Student: The target is a DUF503 domain-containing protein from Bacillales, possibly just one domain of it. Its site mixes exposed leucines with charged and polar side chains, across strands and loops. How can a nanobody cover the greasy parts without stranding the polar ones?

The target is: MIIGTMTCHCRVPASTSLKDKRRVIKSVITRIKNRYNVSIAEVDMQDHQQLATIGMGVVANTKKQVERELNFALKVLDGEHELEVLSVDHWVG

The starting nanobody is: QVQLQESGGGLVQAGGSLRLSCAASGSISSNAIMGWYRQAPGKQREFVAISVGDVTIYAGSVKGRFTISRDNAKNTVYLQMNSLEPEDTAVYYCNVENNGVLYWGQGTQVTVSA

Structure prediction before any mutation:
Amino acid sequence: MIIGTMTCHCRVPASTSLKDKRRVIKSVITRIKNRYNVSIAEVDMQDHQQLATIGMGVVANTKKQVERELNFALKVLDGEHELEVLSVDHWVG
Amino acid sequence: QVQLQESGGGLVQAGGSLRLSCAASGSISSNAIMGWYRQAPGKQREFVAISVGDVTIYAGSVKGRFTISRDNAKNTVYLQMNSLEPEDTAVYYCNVENNGVLYWGQGTQVTVSA
Repeated sequence: MIIGTMTCHCRVPASTSLKDKRRVIKSVITRIKNRYNVSIAEVDMQDHQQLATIGMGVVANTKKQVERELNFALKVLDGEHELEVLSVDHWVG
Repeated sequence: QVQLQESGGGLVQAGGSLRLSCAASGSISSNAIMGWYRQAPGKQREFVAISVGDVTIYAGSVKGRFTISRDNAKNTVYLQMNSLEPEDTAVYYCNVENNGVLYWGQGTQVTVSA
């Protein structure tokens, strides 16, 4: 059993309110949940109007499969025009 | 309403160090985001580092070499840049978000020669 995670530190630069930030974060999380078998949530900075920390996790039989699913989800984050991914902390066990 | 003044840029040899400063005039919340982005010629602006409250976040390419620090009494953010490489050559911009409003400095040139 292999477990992998990504912790993604993100910024919504155009956001002027918590509601604006949460709209963008909820949208991207929903898109990832609809396409991939990834556990995903905002895990820190919930009260900041521009910053969000998104945690993602995958359990699979192989390291290759874990990394593939996480990288698919990360591409969705990278492709969102309203979202800037600042850094990613990656761990595979 | 907020004006930003960067300083500390210049020419340095690879392996050297520079310290950038950005002072903000006007009223700044202690919980404002203060930080640094950079832009090399012909490239998109990229994130370098930010400070907000007790949290610091660094781009992967500078982690371990650059240190952001902040003096809230002076409304000033600093970027200590160690072990500089030619790839760090760019205009460095101070960036502040205060109460939903985003401010940019005019930039300071950092040039790292081989």

Tutor: We can explore that through substitutions in the template, meaning the best design so far. Every structure and outcome here is a computer prediction, with no laboratory measurement behind it. Numbering runs sequentially along each chain, without an antibody scheme.

Initially, the binder's I33, I50 and V52 gather around the target's L51, while its F47 and I57 cover the target's L86. Binder Y37 hydrogen-bonds to target R11 and E84, binder N95 also bonds to R11, and binder K63 forms a salt bridge with target D89.

Student: What does I33P+N99R do?

Tutor: It comes out far behind in the prediction. In CDR1, I33 lay against the target's R11, H48 and L51, while N99 in CDR3 only grazed the target's Q49. The variant has no reliable placement. Proline may distort the backbone, but the two effects cannot be separated.

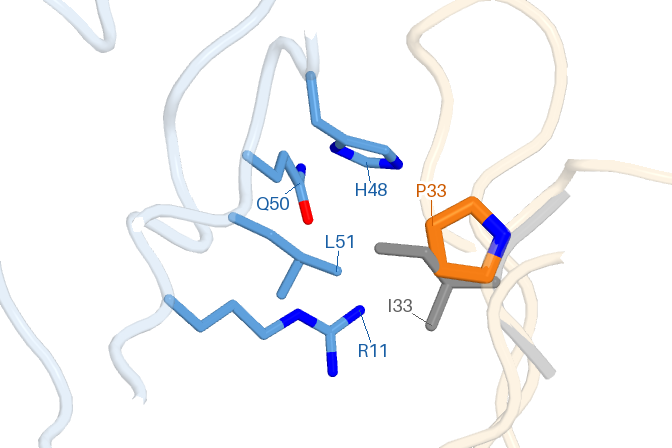
I33P is overlaid on the earlier pose near target R11, H48, Q50 and L51, with the old side chain gray, the new one orange and target residues blue. Only one of the repeated predictions is pictured each time, with dashes for its possible hydrogen bonds; a bond that most other predictions lack is treated as absent in the text.

Student: And I50P+V52T, in CDR2?

Tutor: This is predicted to destabilize the complex severely. Both original residues touched the target's L51, and no dependable pose remains. Proline removes a backbone hydrogen-bond donor and threonine brings a hydroxyl to a greasy contact, so either could be responsible.

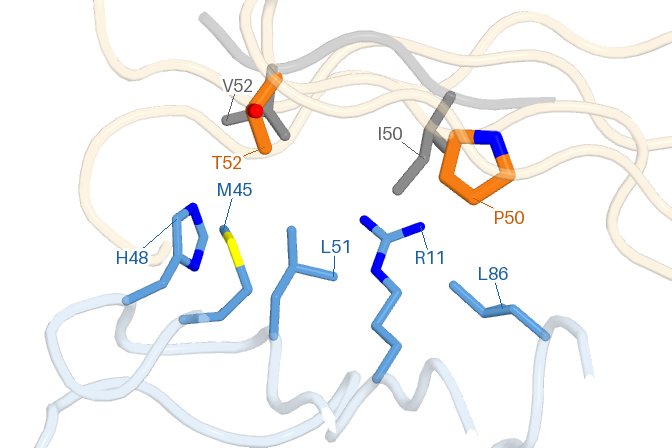
I50P+V52T is overlaid on the earlier pose beside target R11, M45, H48, L51 and L86.

Student: What about V52L alone?

Tutor: Predicted affinity is much lower. Valine rested on the target's L51, whereas the leucine variant cannot be placed with confidence. Both are hydrophobic, so I suspect there is too little room for the longer side chain.

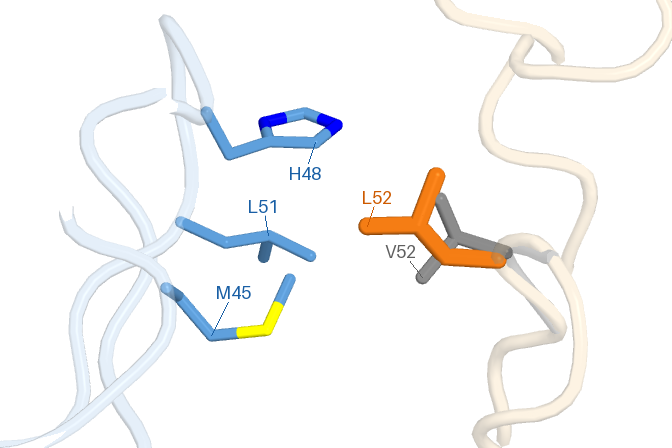
V52L is superimposed on the earlier pose near target M45, H48 and L51.

Student: How does I33V+I57E fare?

Tutor: The modelled interface deteriorates sharply, leaving no trustworthy pose. Valine trims the side chain that met the target's R11, H48 and L51. Glutamate puts a charge where CDR2's I57 covered the target's H9 and L86. Either change could weaken the packing.

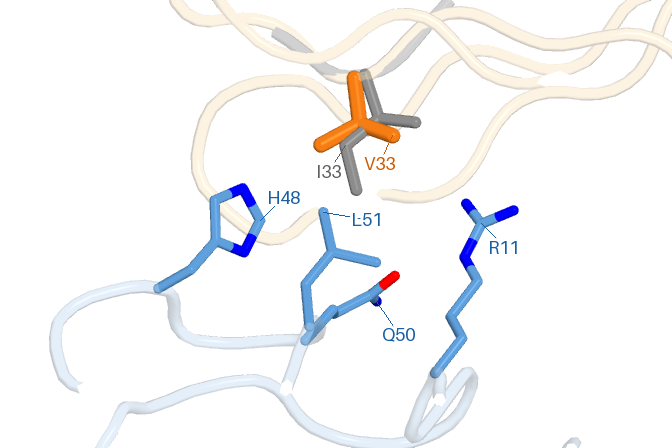
I33V is set onto the earlier pose with target R11, H48, Q50 and L51.

Student: What happens with L102N, in CDR3?

Tutor: It comes out ahead in the prediction and becomes the template. Leucine only brushed the target's R11 and P13. Asparagine hydrogen-bonds to R11 and to the backbone of P13. Its amide can both donate and accept, which seems to suit polar groups that leucine could not satisfy.

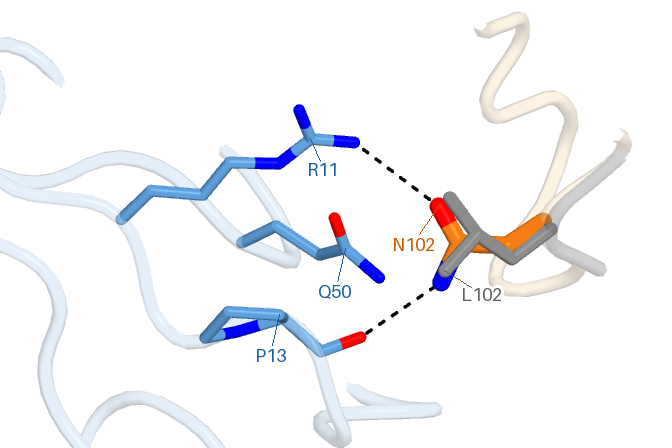
L102N appears with target R11, P13 and Q50.

Student: And I33Q on that template?

Tutor: The prediction puts it far behind. Position 33 leaves the target's R11, H48 and L51 and bonds to the backbone of target V88 as the pose shifts. The binder also loses I50 against L51, I57 against L86 and the K63 salt bridge to D89. Isoleucine apparently helps hold the whole arrangement in place.

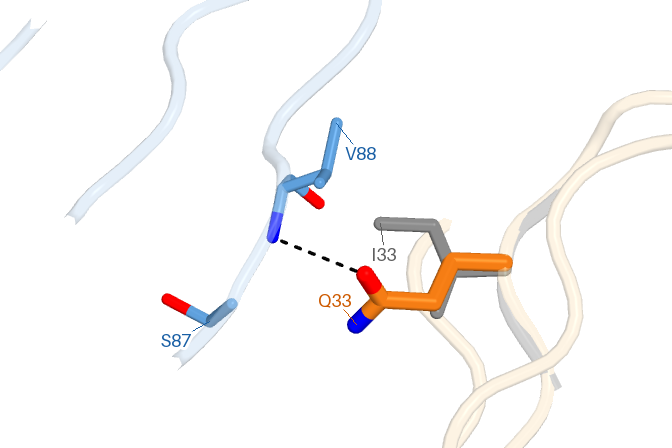
I33Q is shown near target S87 and V88, with the old binder laid onto the new pose.

Student: What comes of I50L+V55T?

Tutor: The modelled interface improves, and both CDR2 substitutions join the template. Leucine rests on the target's L51 as isoleucine did, while neither residue at 55 makes a lasting target contact here. Leucine's different branching may fit better, but the contacts neither explain the gain nor assign it.

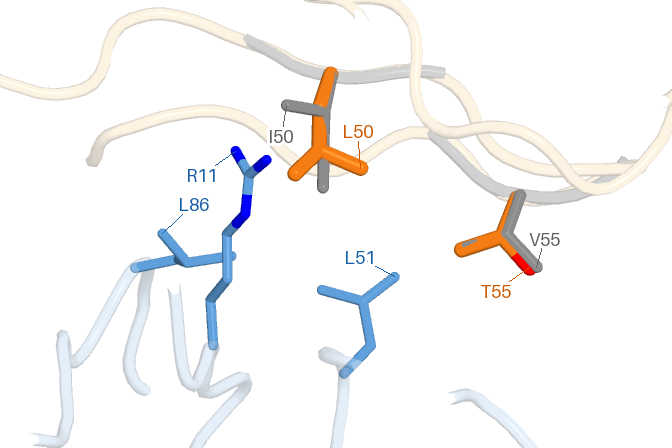
I50L+V55T is drawn with target R11, L51 and L86.

Student: How about G100Q, in CDR3?

Tutor: Predicted affinity drops steeply. Glycine skimmed the target's S15, T16, Q49 and Q50. Glutamine presses against T16 and Q49 and hydrogen-bonds to Q49, so added contacts do not account for the result. Perhaps the loop needs glycine's small size or backbone freedom.

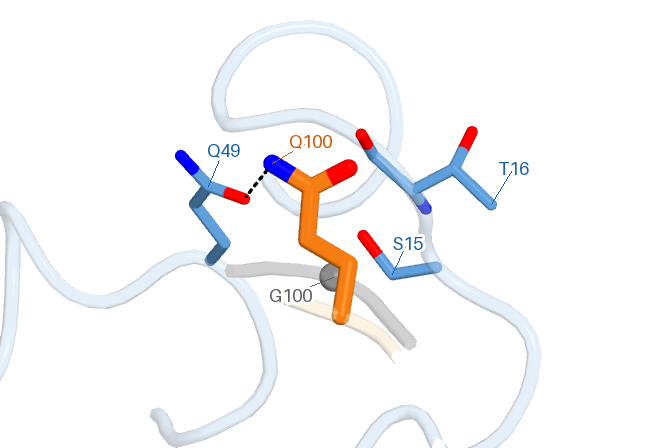
G100Q is shown beside target S15, T16 and Q49.

Student: What does E97D do in the same loop?

Tutor: It is predicted to destabilize the complex greatly. Glutamate lay against the target's Q50. Aspartate hydrogen-bonds to Q50 and forms a salt bridge with target R11, but the binder's N102 loses its bond to the P13 backbone. The shorter acid may rearrange the polar network at a cost exceeding its gains.

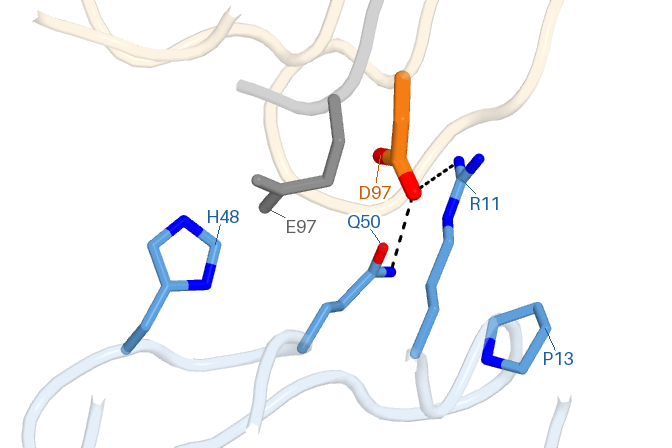
E97D appears among target R11, P13, H48 and Q50.

Student: And V52N+G100D?

Tutor: That pair falls far behind in the prediction, with no credible pose. In this template V52 contacts the target's M45 and L51, unpromising neighbors for an amide. Aspartate adds bulk and charge where glycine skirted the target's loops. Either might be at fault.

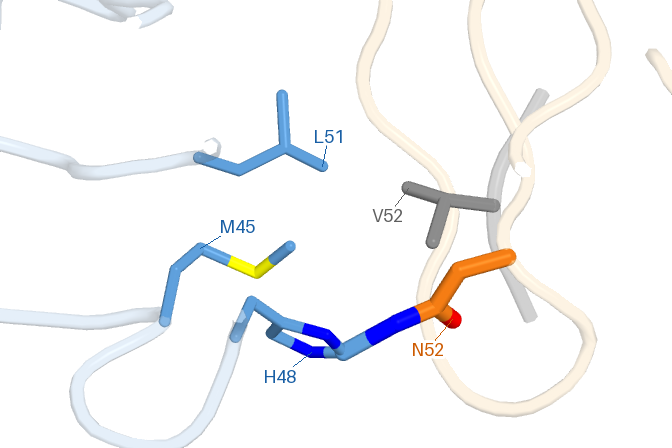
V52N is shown with target M45, H48 and L51.

Student: What about A32S+V52A?

Tutor: Predicted affinity is higher, so both are carried forward. Position 32 in CDR1 has no persistent target contact before or after. Alanine at 52 gives up valine's packing on the target's M45 and L51, only lightly touching H48 and L51. Less bulk might let the binder settle closer, consistent with V52L, though serine could also contribute.

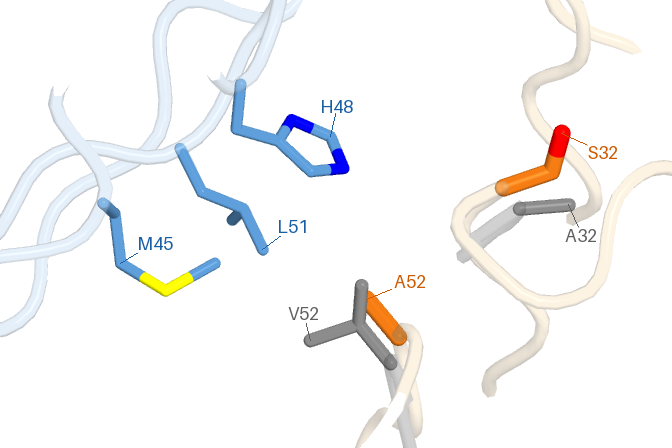
A32S+V52A is drawn near target M45, H48 and L51.

Student: How does A59R+G100R turn out?

Tutor: The modelled interface deteriorates badly. Position 59 in CDR2 just grazes the target's L86 either way. Arginine at 100 replaces glycine's faint contacts with packing on the target's T16 and a bond to its backbone. Losing glycine is a plausible cause, as with G100Q, but is not isolated here.

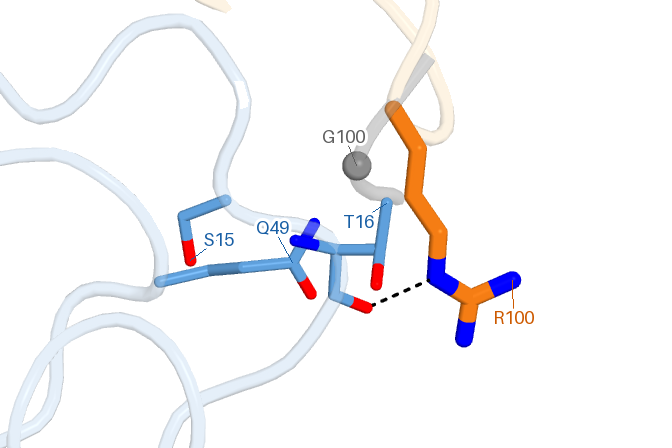
G100R is shown next to target S15, T16 and Q49.

Student: What does I33Q do on the current template?

Tutor: Predicted affinity is again far lower. Glutamine keeps the target's H48 and L51 and bonds to its Q50, but no longer packs on R11. The binder's N31 also loses a backbone hydrogen bond that this template makes to H48. A polar tip seems a poor replacement for isoleucine's branched hydrocarbon.

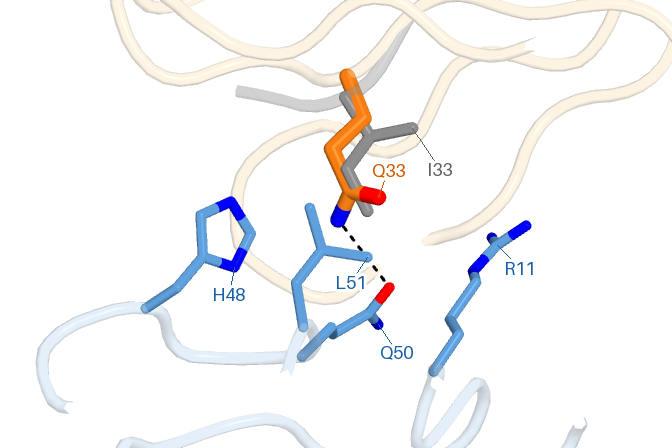
I33Q appears with target R11, H48, Q50 and L51.

Student: And I28L+D54G?

Tutor: The prediction is essentially unchanged, and the template stays. Neither position, in CDR1 and CDR2 respectively, keeps in contact with the target before or after, which probably explains the indifference.

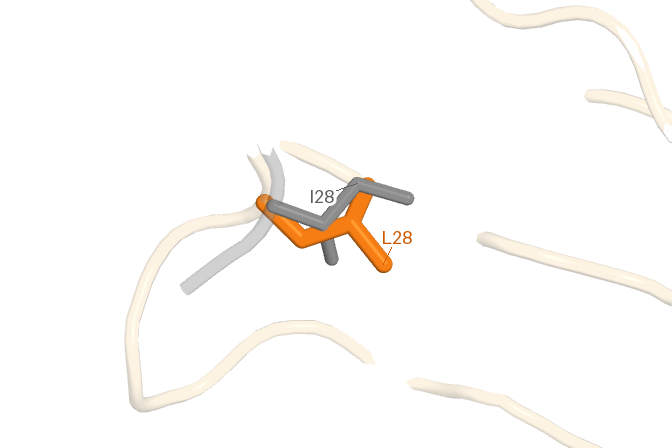
I28L is shown with no target residue close enough to draw.

Student: What happens with G100K+N102L?

Tutor: It lands far behind in the prediction. Lysine, unlike glycine, leans on the target's T16 and bonds to its backbone. Leucine touches the target's P13 but forfeits asparagine's bonds to R11 and P13, and the binder's N31 loses its bond to H48. Earlier single substitutions suggest both changes hurt.

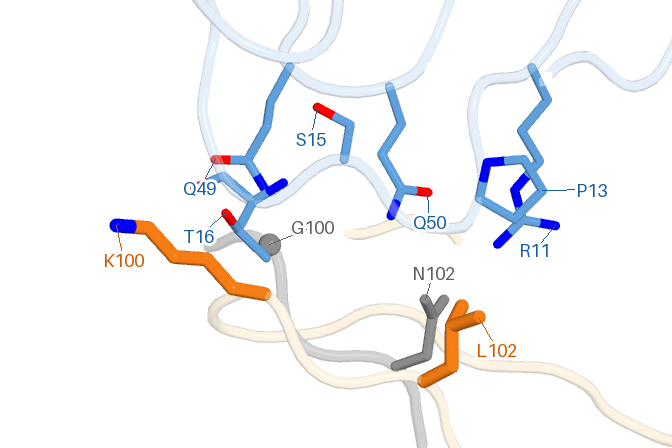
G100K+N102L is drawn with target R11, P13, S15, T16, Q49 and Q50.

Student: How about L50T+E97D?

Tutor: This is predicted to destabilize the complex heavily, and its pose is uncertain. Threonine offers less hydrocarbon than leucine did to the target's L51, while aspartate shortens the side chain that lay on target Q50. E97D was already costly alone, so threonine's share is unknown.

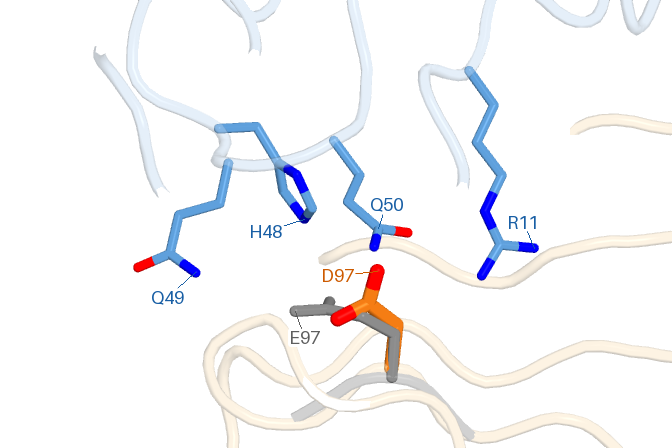
E97D is overlaid on the earlier pose near target R11, H48, Q49 and Q50.

Student: And N31D+I33A?

Tutor: The modelled interface deteriorates greatly. Aspartate at 31 preserves the backbone bond to the target's H48. Alanine at 33 scarcely reaches H48 and abandons the target's R11 and L51. That lost packing is the likelier cause, although the new charge may matter too.

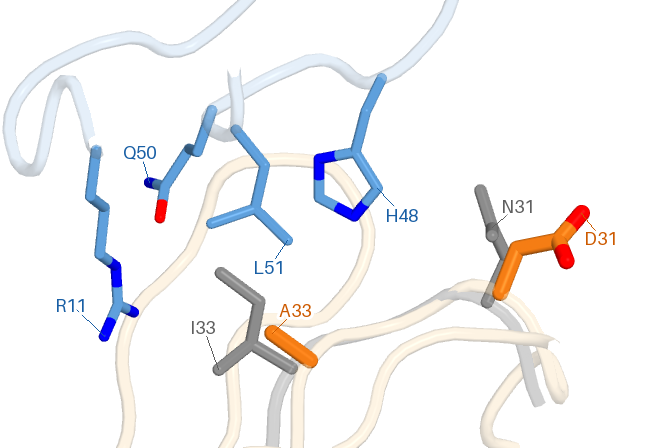
N31D+I33A is shown with target R11, H48, Q50 and L51.

Student: Which design is best overall?

Tutor: The template carrying A32S+I50L+V52A+V55T+L102N. It comes out far ahead of the start in the prediction, with a confidently modelled interface in which T55 now rests on the target's M45.

Its sequence is: QVQLQESGGGLVQAGGSLRLSCAASGSISSNSIMGWYRQAPGKQREFVALSAGDTTIYAGSVKGRFTISRDNAKNTVYLQMNSLEPEDTAVYYCNVENNGVNYWGQGTQVTVSA

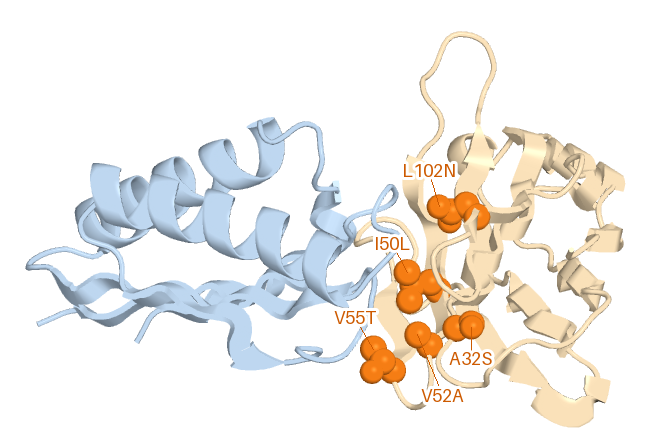
The whole final complex shows the target in pale blue and the binder in pale orange, with side chains that differ from the start as orange spheres.

Student: So what does this target want from a binder?

Tutor: The predictions favor closely fitted hydrophobic side chains beside specific polar partners. Around the target's L51, they favor isoleucine at binder position 33, leucine at 50 and a small residue at 52, though the choices at 50 and 52 each arrived with a second substitution. The binder's F47 and I57 cover the target's L86.

The target's R11 takes hydrogen bonds from the binder's Y37, N95 and N102, with asparagine at 102 also reaching the P13 backbone. Binder Y37 bonds to target E84, K63 pairs with D89, and the N31 backbone bonds to H48. Of these polar binder positions, only 102 was varied alone.

In CDR3, the predictions favor keeping glutamate at 97 and glycine at 100. They argue against shortening the acid at 97, adding long side chains at 100, enlarging 52 or making 33 polar, and probably against shrinking 33 or putting proline at 33 or 50. Here, a new hydrogen bond appears to help only when the surrounding fit survives.